# Designing a minibinder against an uncharacterized phage HP1 protein

The target is the uncharacterized 11.3 kDa protein in the lys 3' region of Haemophilus phage HP1: MEKTQAQSLLEKLTGNLKDSVTLNVAGVDFTFIRDNAAYDQMLNDIESNNKVTPIKDYLLAIVAREQKEALLEIIHVPTLAAQLAAKVNEVFVPEIQITVKN

The starting design is a minibinder of 93 residues: DREWRRLRRRIKRLYERARRAYEELRRRGEERRGTRRFQLAKQYYEGLKNLLQMHDENRDRPRVRWFMLLVLDDILDDVEDVIRALEREVRRS

This is the structural model for those sequences.
């Protein structure tokens, strides 16, 4: 069966995307699972005076289930949540070239 | 790019302030004693060091840069408040 143009484009856009990332935090590995809906929910919840809580909620929603309690113990450090989210975004948020054609 | 460079300067200035507090408390033996204010100074010093590294690593990643610009200025306000408190405690002791 021949691939459609849409299937080929989807493979080009997602062919290098990982579904998980493992980050070492002070000697402990945490694995995060791609969840694009959770990412979108985090962005929708961010406000000019409320940024840390949506970030924490996102990370807790996508961390491997068996590691959630361990993450809860360390996620309170304000810079840590932002650091982890940025590292996760390096992997889960692709840099896709988009240009305007006339 | 102006905002991205300004963010780096802010992170770097806070990093240097946290570093000074961390090193002074360490010099006073507070690492060995395990004081709470030393642990706090260490956490902020190391966190800011990591933020500088992440800033450098993501210079060519517009979506990560956008996210960092979106969230860090409020987070760095809170970081600065903690560093000011640490600086006051170091001066008093």
């Amino acid at each position: 069966m021949e691939k459609t143009q849409a299937q080929s484009l989807l493979e080009k856009l997602t062919g290098n995307l990982k579904d998980s990332v493992t980050l070492n935090v002070a000697g402990v590995d945490f694995t995060f699972i791609r969840d694009n809906a959770a990412y979108d929910q985090m962005l929708n919840d961010i406000e000019s005076n409320n940024k840390v809580t949506p970030i924490k909620d996102y990370l807790l929603a996508i961390v491997a289930r068996e590691q959630k309690e361990a993450l809860l113990e360390i996620i309170h450090v304000p810079t840590l949540a932002a650091q982890l989210a940025a590292k996760v975004n390096e992997v889960f948020v692709p840099e896709i070239q988009i240009t305007v054609k006339n | 790019d102006r905002e991205w460079r300004r963010l780096r300067r802010r992170i770097k200035r806070l990093y240097e302030r946290a570093r000074r507090a961390y090193e002074e408390l360490r010099r006073r033996g507070e690492e060995r004693r395990g004081t709470r204010r030393f642990q706090l100074a260490k956490q902020y010093y190391e966190g800011l060091k990591n933020l500088l590294q992440m800033h450098d690593e993501n210079r060519d990643r517009p979506r990560v840069r956008w996210f960092m610009l979106l969230v860090l200025d409020d987070i760095l306000d809170d970081v600065e408040d903690v560093i000011r408190a640490l600086e006051r405690e170091v001066r008093r002791s």

The site centres on a target helix carrying Ala82, Gln83, Ala85, Ala86, Lys87, Asn89 and Glu90, flanked by loops that hold Pro78 and Thr79 at one end and Val93 and Glu95 at the other. Nearby, target Met42, Val52 and Ile55 offer nonpolar surface beside Lys51. The binder faces this site with its second and third helices and the loop between them.

All structures and effects on binding described here are predicted by computation, and none is measured in a laboratory. Each candidate is made from the best design so far, called the working design, and is compared with it.

## The binder's loop and its flanking helices

Problem: What do Arg61Ser and Asp73Asn together do to the starting design?

Solution: The pair is predicted to impair binding and is not kept. Binder Arg61 forms a salt bridge with target Glu95 and a hydrogen bond to the backbone of Glu90, whereas the short serine only grazes Glu95. Binder position 73 has no stable contact before or after. Binder Asn50 also loses its hydrogen bond to target Gln83. The missing polar contacts may explain the decline, but neither substitution is tested alone.

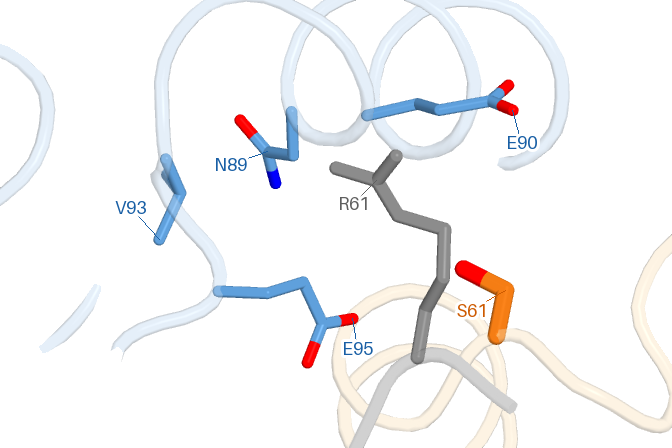
Arg61Ser beside target Asn89, Glu90, Val93 and Glu95, with the old side chain gray, the new one orange and target residues blue. In every panel, a dashed line is a polar contact in that particular model; the discussion ignores those that don't recur across predictions.

Problem: How does a candidate with Met54Tyr, Arg61Lys and Leu72Ala fare?

Solution: This combination is predicted to be severely damaging, so the working design stands. Beforehand, binder Met54 lies against target Gln83, Ala86 and Lys87, binder Arg61 pairs with target Glu95, and binder Leu72 brushes target Ala82. The candidate cannot be placed reliably on the target, so there are no new contacts to explain the result.

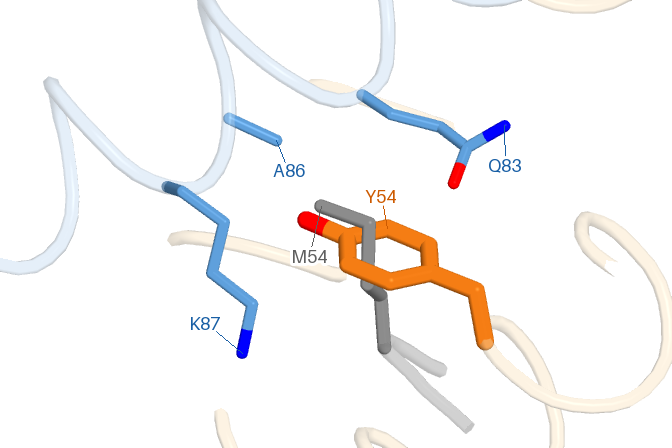
Met54Tyr with target Gln83, Ala86 and Lys87.

Problem: What follows from Asn50Gln and Leu51Tyr in the second helix?

Solution: They are predicted to be damaging and are set aside. Binder Asn50 hydrogen-bonds to target Gln83, and binder Leu51 rests on target Thr79 and Gln83. Both replacements are larger and might crowd this patch, although the modelled complex is too uncertain to show it.

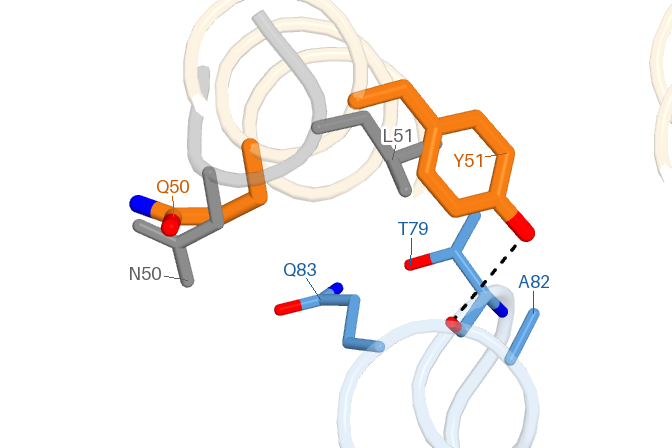
Leu51Tyr and Asn50Gln with target Thr79, Ala82 and Gln83.

Problem: The third helix receives Phe67Leu, Asp74Gly and Val79Tyr. What is the effect?

Solution: The set is predicted to impair binding greatly and is dropped. In the working design, binder Phe67 sits against target Met42, Ile55 and Ala85, binder Asp74 forms a salt bridge with target Lys51, and binder Val79 just reaches target Thr79. No dependable arrangement emerges for the candidate. Losing the ring, losing the charge and placing a flexible glycine in a helix are all plausible costs that cannot be separated here.

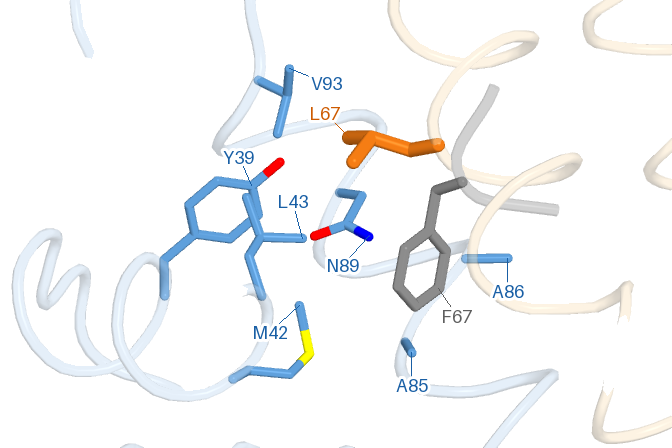
Phe67Leu among target Tyr39, Met42, Leu43, Ala85, Ala86, Asn89 and Val93.

Problem: Does the charge reversal Asp81Lys matter?

Solution: It is predicted to be tolerated, with no clear change, and is not adopted. Neither side chain holds a contact with the target, which probably explains the indifference. Small gains elsewhere, including binder Phe67 against target Ala86, bring no net benefit.

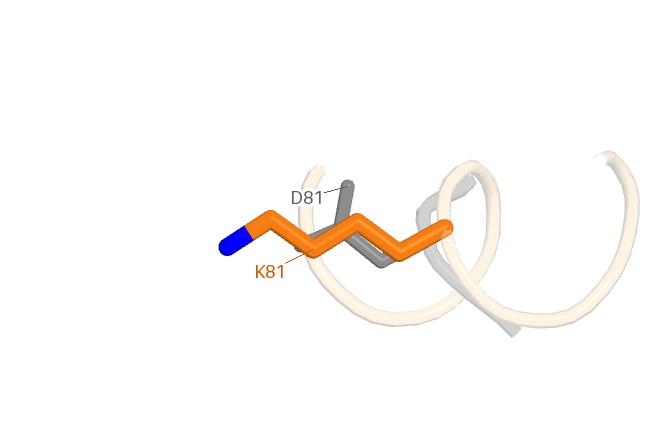
Asp81Lys, with no target residue near enough to draw.

Problem: What happens when Tyr44Met, Met54Tyr and Phe67Tyr are combined?

Solution: Together they are predicted to be highly damaging, and none is retained. They alter the binder residues covering target Pro78, the stretch from Gln83 to Lys87, and the patch around Met42. The candidate's position on the target is unreliable. A hydroxyl at binder position 67 may suit nonpolar surroundings poorly, but Met54Tyr, shared with an earlier large loss, is also a suspect.

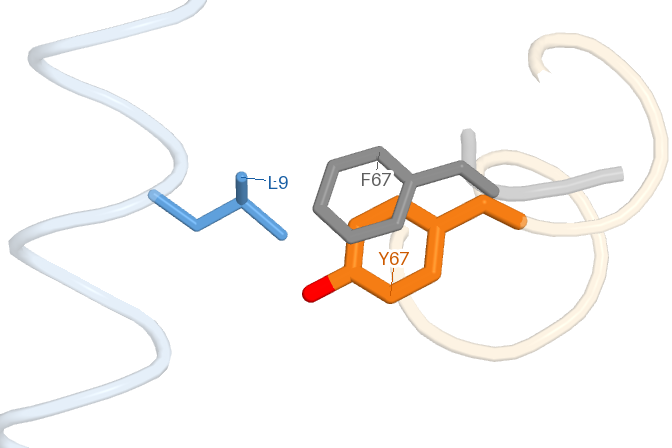
Phe67Tyr with target Leu9, the old binder superimposed on the new pose.

## The acidic edge at target Glu90 and Glu95

Problem: How do Gln43Ala, Gly47Asn and Arg61Glu affect the design?

Solution: The trio is predicted to be tolerated, roughly matching the working design, which stays. Binder Glu61 sits near the like charges of target Glu90 and Glu95, and binder Glu57 loses its salt bridge to target Lys87. New hydrogen bonds to the target backbone may compensate: binder Asn47 reaches Pro78, and binder Arg63 reaches Glu90 and Val93. Binder position 43 makes no lasting contact in either form.

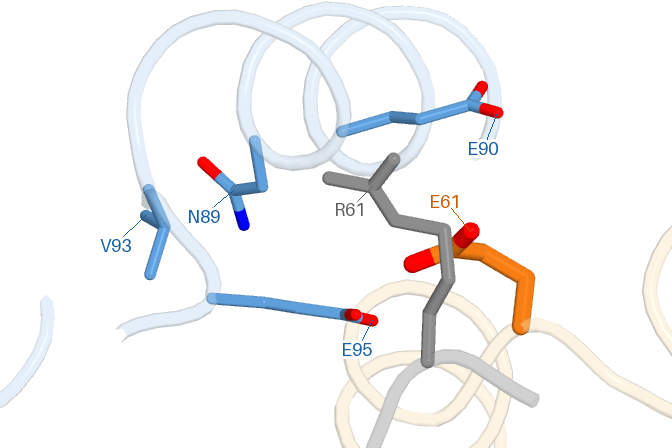
Arg61Glu with target Asn89, Glu90, Val93 and Glu95.

Problem: What does Arg63Thr do on its own?

Solution: It is predicted to improve binding greatly, and this candidate becomes the working design. Like arginine, binder Thr63 lies against target Val93 and Glu95 and bonds to Glu95 through its backbone, but it adds a side-chain hydrogen bond to that glutamate. Binder Gln43 also meets target Pro78, and binder Phe67 meets target Ala86. A compact hydroxyl-bearing residue at the start of the third helix may let the binder seat more closely.

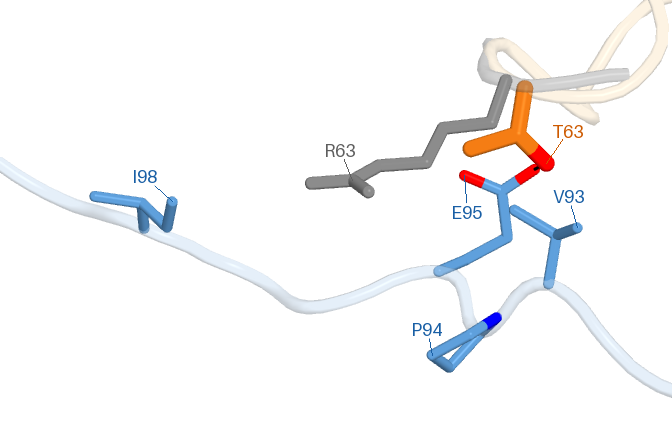
Arg63Thr with target Val93, Pro94, Glu95 and Ile98.

Problem: With Thr63 in the binder, what comes of Gln43Trp, Glu57Asp and Arg61Leu?

Solution: These substitutions are predicted to impair binding sharply and are discarded. Binder position 43 shifts from target Pro78 to Val77. The shorter binder Asp57 loses the salt bridge to target Lys87, and binder Leu61 gives up the polar bonds to target Glu90 and Glu95. Leaving this charged edge with fewer partners is a likely cost, though no single substitution can be blamed.

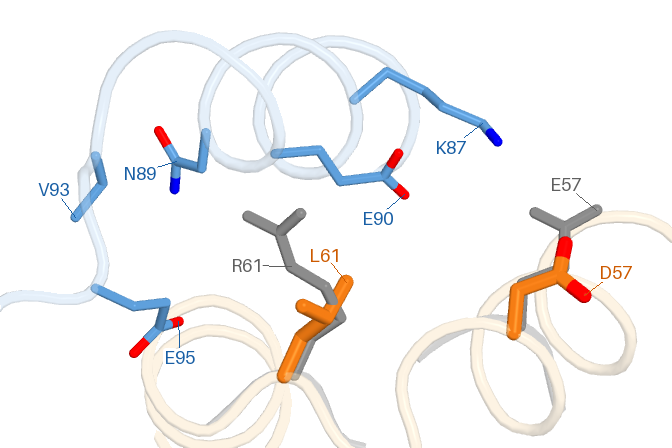
Arg61Leu and Glu57Asp with target Lys87, Asn89, Glu90, Val93 and Glu95.

## The helical surface around target Ile55 and Gln83

Problem: What is the effect of Val71Tyr alone?

Solution: It is predicted to be very damaging, so valine stays. Binder Val71 nestles against target Lys51 and Ile55, while the tyrosine variant has no trustworthy placement. The likely inference is that this space fits a small nonpolar side chain and cannot hold a large ring.

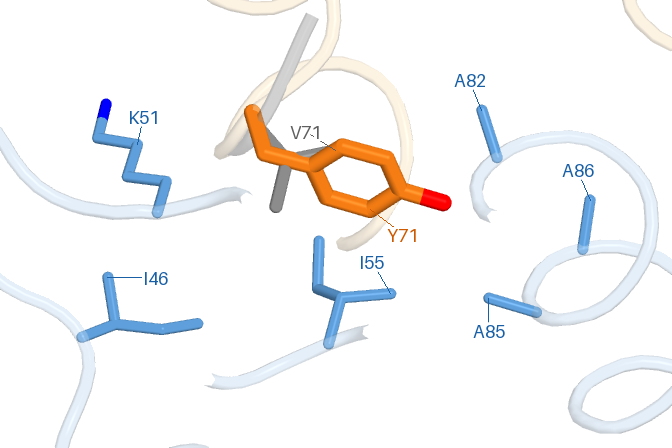
Val71Tyr with target Ile46, Lys51, Ile55, Ala82, Ala85 and Ala86.

Problem: How does the single substitution Asn50Ser fare?

Solution: It is predicted to impair binding severely, and the candidate is rejected. Binder Asn50 both touches and hydrogen-bonds to target Gln83, which serine hardly reaches. Binder Asn58 also loses its hydrogen bond to target Glu90, and binder Arg61 its salt bridge to target Glu95. With these neighbours, the shortening seems to unsettle contacts well beyond its own position.

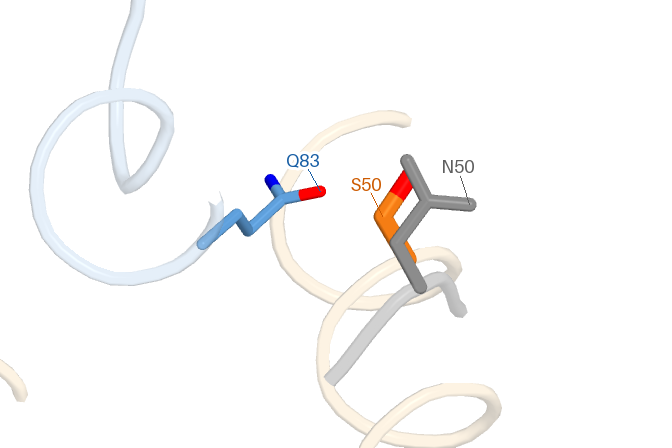
Asn50Ser with target Gln83.

Problem: What results from Asn50Ser, Met54Phe and Arg61Ser together?

Solution: The combination is predicted to be slightly advantageous, and all three enter the working design. Binder Ser50 here keeps the hydrogen bond to target Gln83, and binder Phe54 covers target Gln83, Ala86 and Lys87 as methionine does. Binder Ser61 bonds to target Glu90 but lacks arginine's salt bridge. Target Lys87 trades its salt bridge with binder Glu57 for a hydrogen bond with binder Asn58, while binder Thr63 gains contact with target Asn89 and Glu90.

Both serines appear in earlier losing candidates, so context matters. The ring may seat the helix so that short polar groups can reach, but its contribution is not isolated.

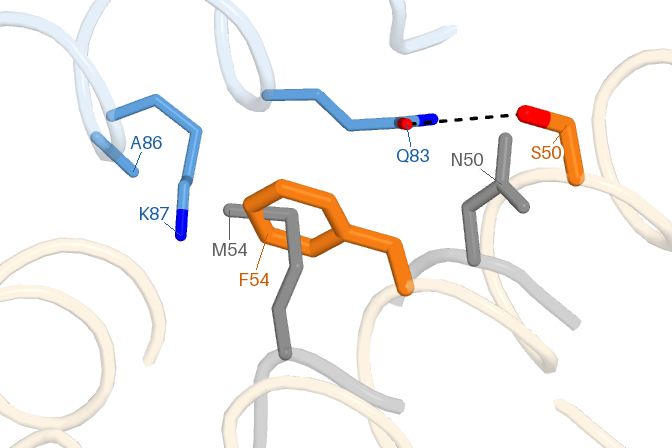
Met54Phe and Asn50Ser with target Gln83, Ala86 and Lys87.

Problem: What do Ser50Leu and Phe54His change?

Solution: The pair is predicted to be tolerated, without a gain, and is not carried forward. Binder Leu50 cannot make serine's hydrogen bond and only skims target Gln83. Binder His54 stays on target Gln83 and Lys87 but leaves Ala86. The contacts do not explain why these losses cost so little.

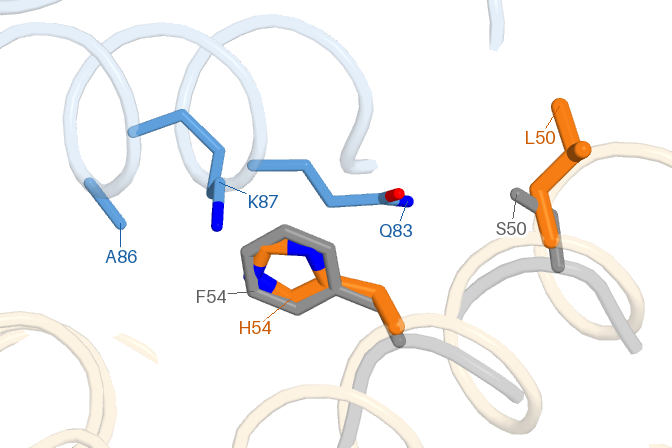
Phe54His and Ser50Leu with target Gln83, Ala86 and Lys87.

## The periphery and the target's Pro78–Thr79 loop

Problem: How does the design respond to Glu16Leu and Glu46Ile?

Solution: These are predicted to improve binding slightly, and both join the working design. Neither position, in the binder's first and second helices, steadily touches the target before or after. The backbone of binder Gly47 gains a hydrogen bond to target Thr79, while binder Gln43 leaves target Pro78. Any benefit is presumably indirect, perhaps through the binder's own packing or charge.

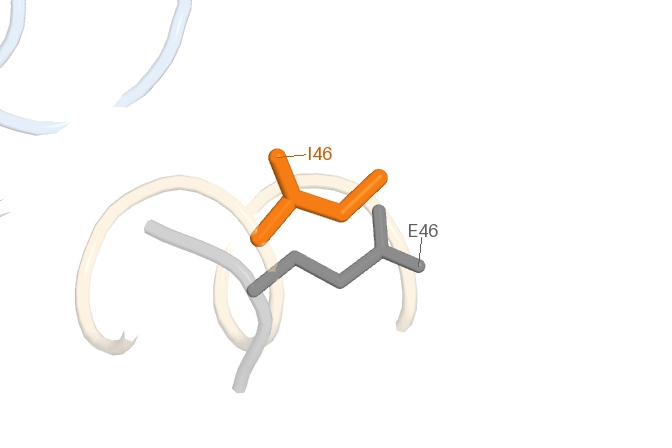
Glu46Ile, with no target residue close enough to show.

Problem: What does Leu76Asn do in the third helix?

Solution: It is predicted to be tolerated, leaving the working design as it is. Binder Leu76 only brushes target Thr79, and asparagine makes no stable contact, so there is probably little to lose. Elsewhere, binder Gln43 gains a hydrogen bond to target His76, and binder Met68 parts from target Ala86.

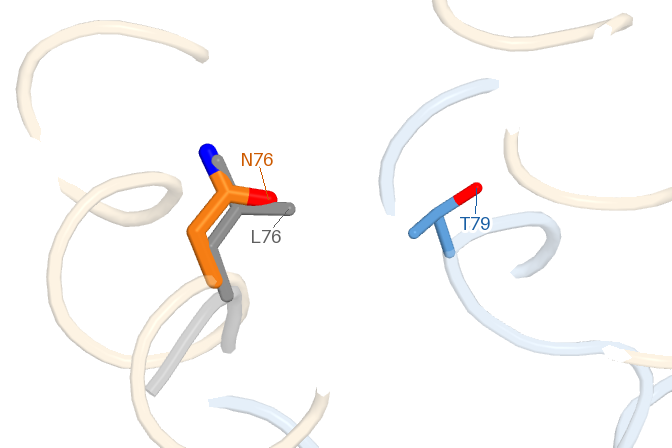
Leu76Asn with target Thr79.

Problem: Gly47Ala adds a methyl group. What is the outcome?

Solution: The substitution is predicted to be neutral for binding, and glycine stays. Binder Ala47 rests on target Pro78 in place of glycine's backbone bond to Thr79. Binder Ile75 gains contact with target Thr79, but binder Ser50 loses its bond to target Gln83. Gains and losses appear to cancel.

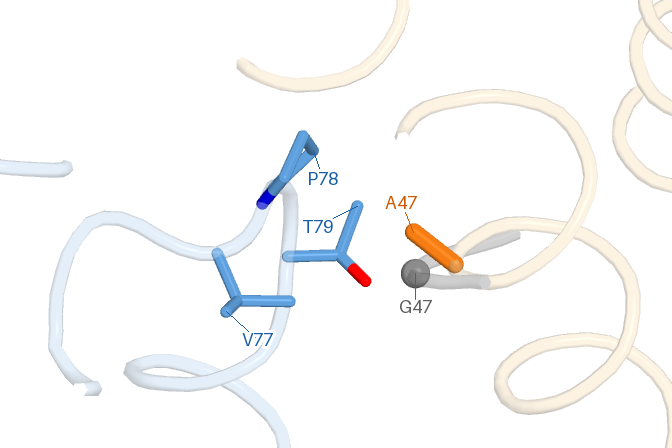
Gly47Ala with target Val77, Pro78 and Thr79.

Problem: How does a candidate with Tyr44His and Phe54Met compare?

Solution: The pair is predicted to be tolerated, about level with the working design, and is not kept. Binder His44 lies on target Pro78 as tyrosine does, suggesting that either ring can serve. Binder Met54 holds target Gln83 and Lys87 but not Ala86, and binder Met68 leaves target Ala82 and Ala86. New contacts, including a backbone hydrogen bond from binder Gly47 to target Gln83, may offset this.

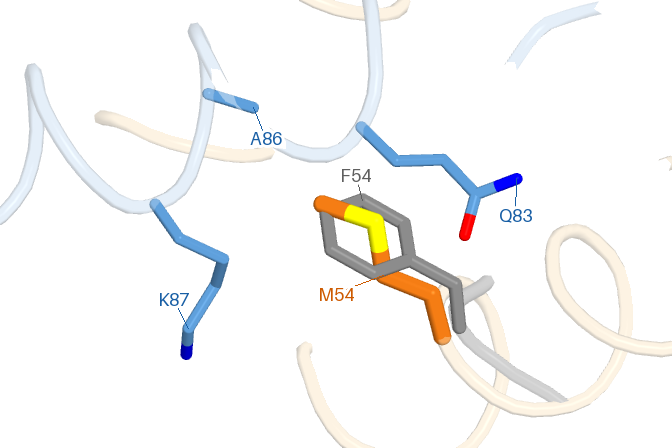
Phe54Met with target Gln83, Ala86 and Lys87.

## The whole interface

The best design overall carries Glu16Leu, Glu46Ile, Asn50Ser, Met54Phe, Arg61Ser and Arg63Thr: DREWRRLRRRIKRLYLRARRAYEELRRRGEERRGTRRFQLAKQYYIGLKSLLQFHDENRDSPTVRWFMLLVLDDILDDVEDVIRALEREVRRS

Together these substitutions are predicted to improve binding greatly over the start, and the interface is modelled with confidence.

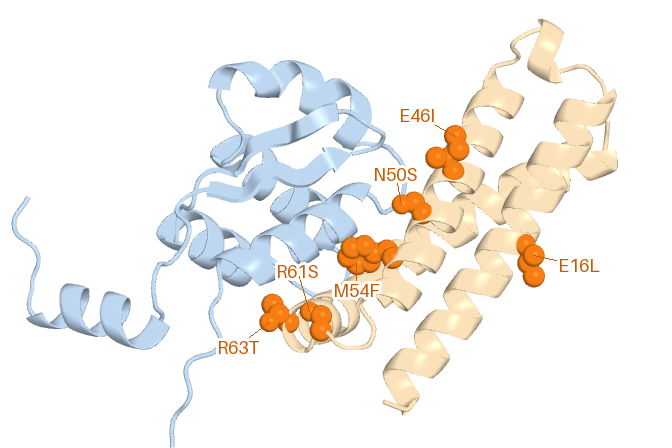
The final complex, with the target pale blue, the binder pale orange and side chains that differ from the start as orange spheres.

The predictions favor a nonpolar core on the binder's third helix: Phe67 against target Met42, Ile55, Ala85 and Ala86, Met68 over target Ala82 and Ala86, and Val71 and Ile75 beside target Lys51, whose charge is met by binder Asp74. On the second helix, they favor a ring at position 44 over target Pro78, Leu51 against target Thr79 and Gln83, and phenylalanine at 54, where methionine and histidine are also tolerated in the combinations tried.

At the polar rim, the clearest predicted gain is threonine at binder position 63, which ends up against target Asn89 and Glu90. Binder Ser50, Asn58 and Ser61 supply hydrogen bonds to target Gln83, Lys87 and Glu90 respectively, although the serines are favored only as a set with Phe54.

The predictions argue against a bulky ring at binder position 71 and against Asn50Ser alone. Less certainly, because those substitutions come in groups, they disfavor tyrosine at binder position 51 or 54, leucine at 61, and replacing Phe67 or Asp74.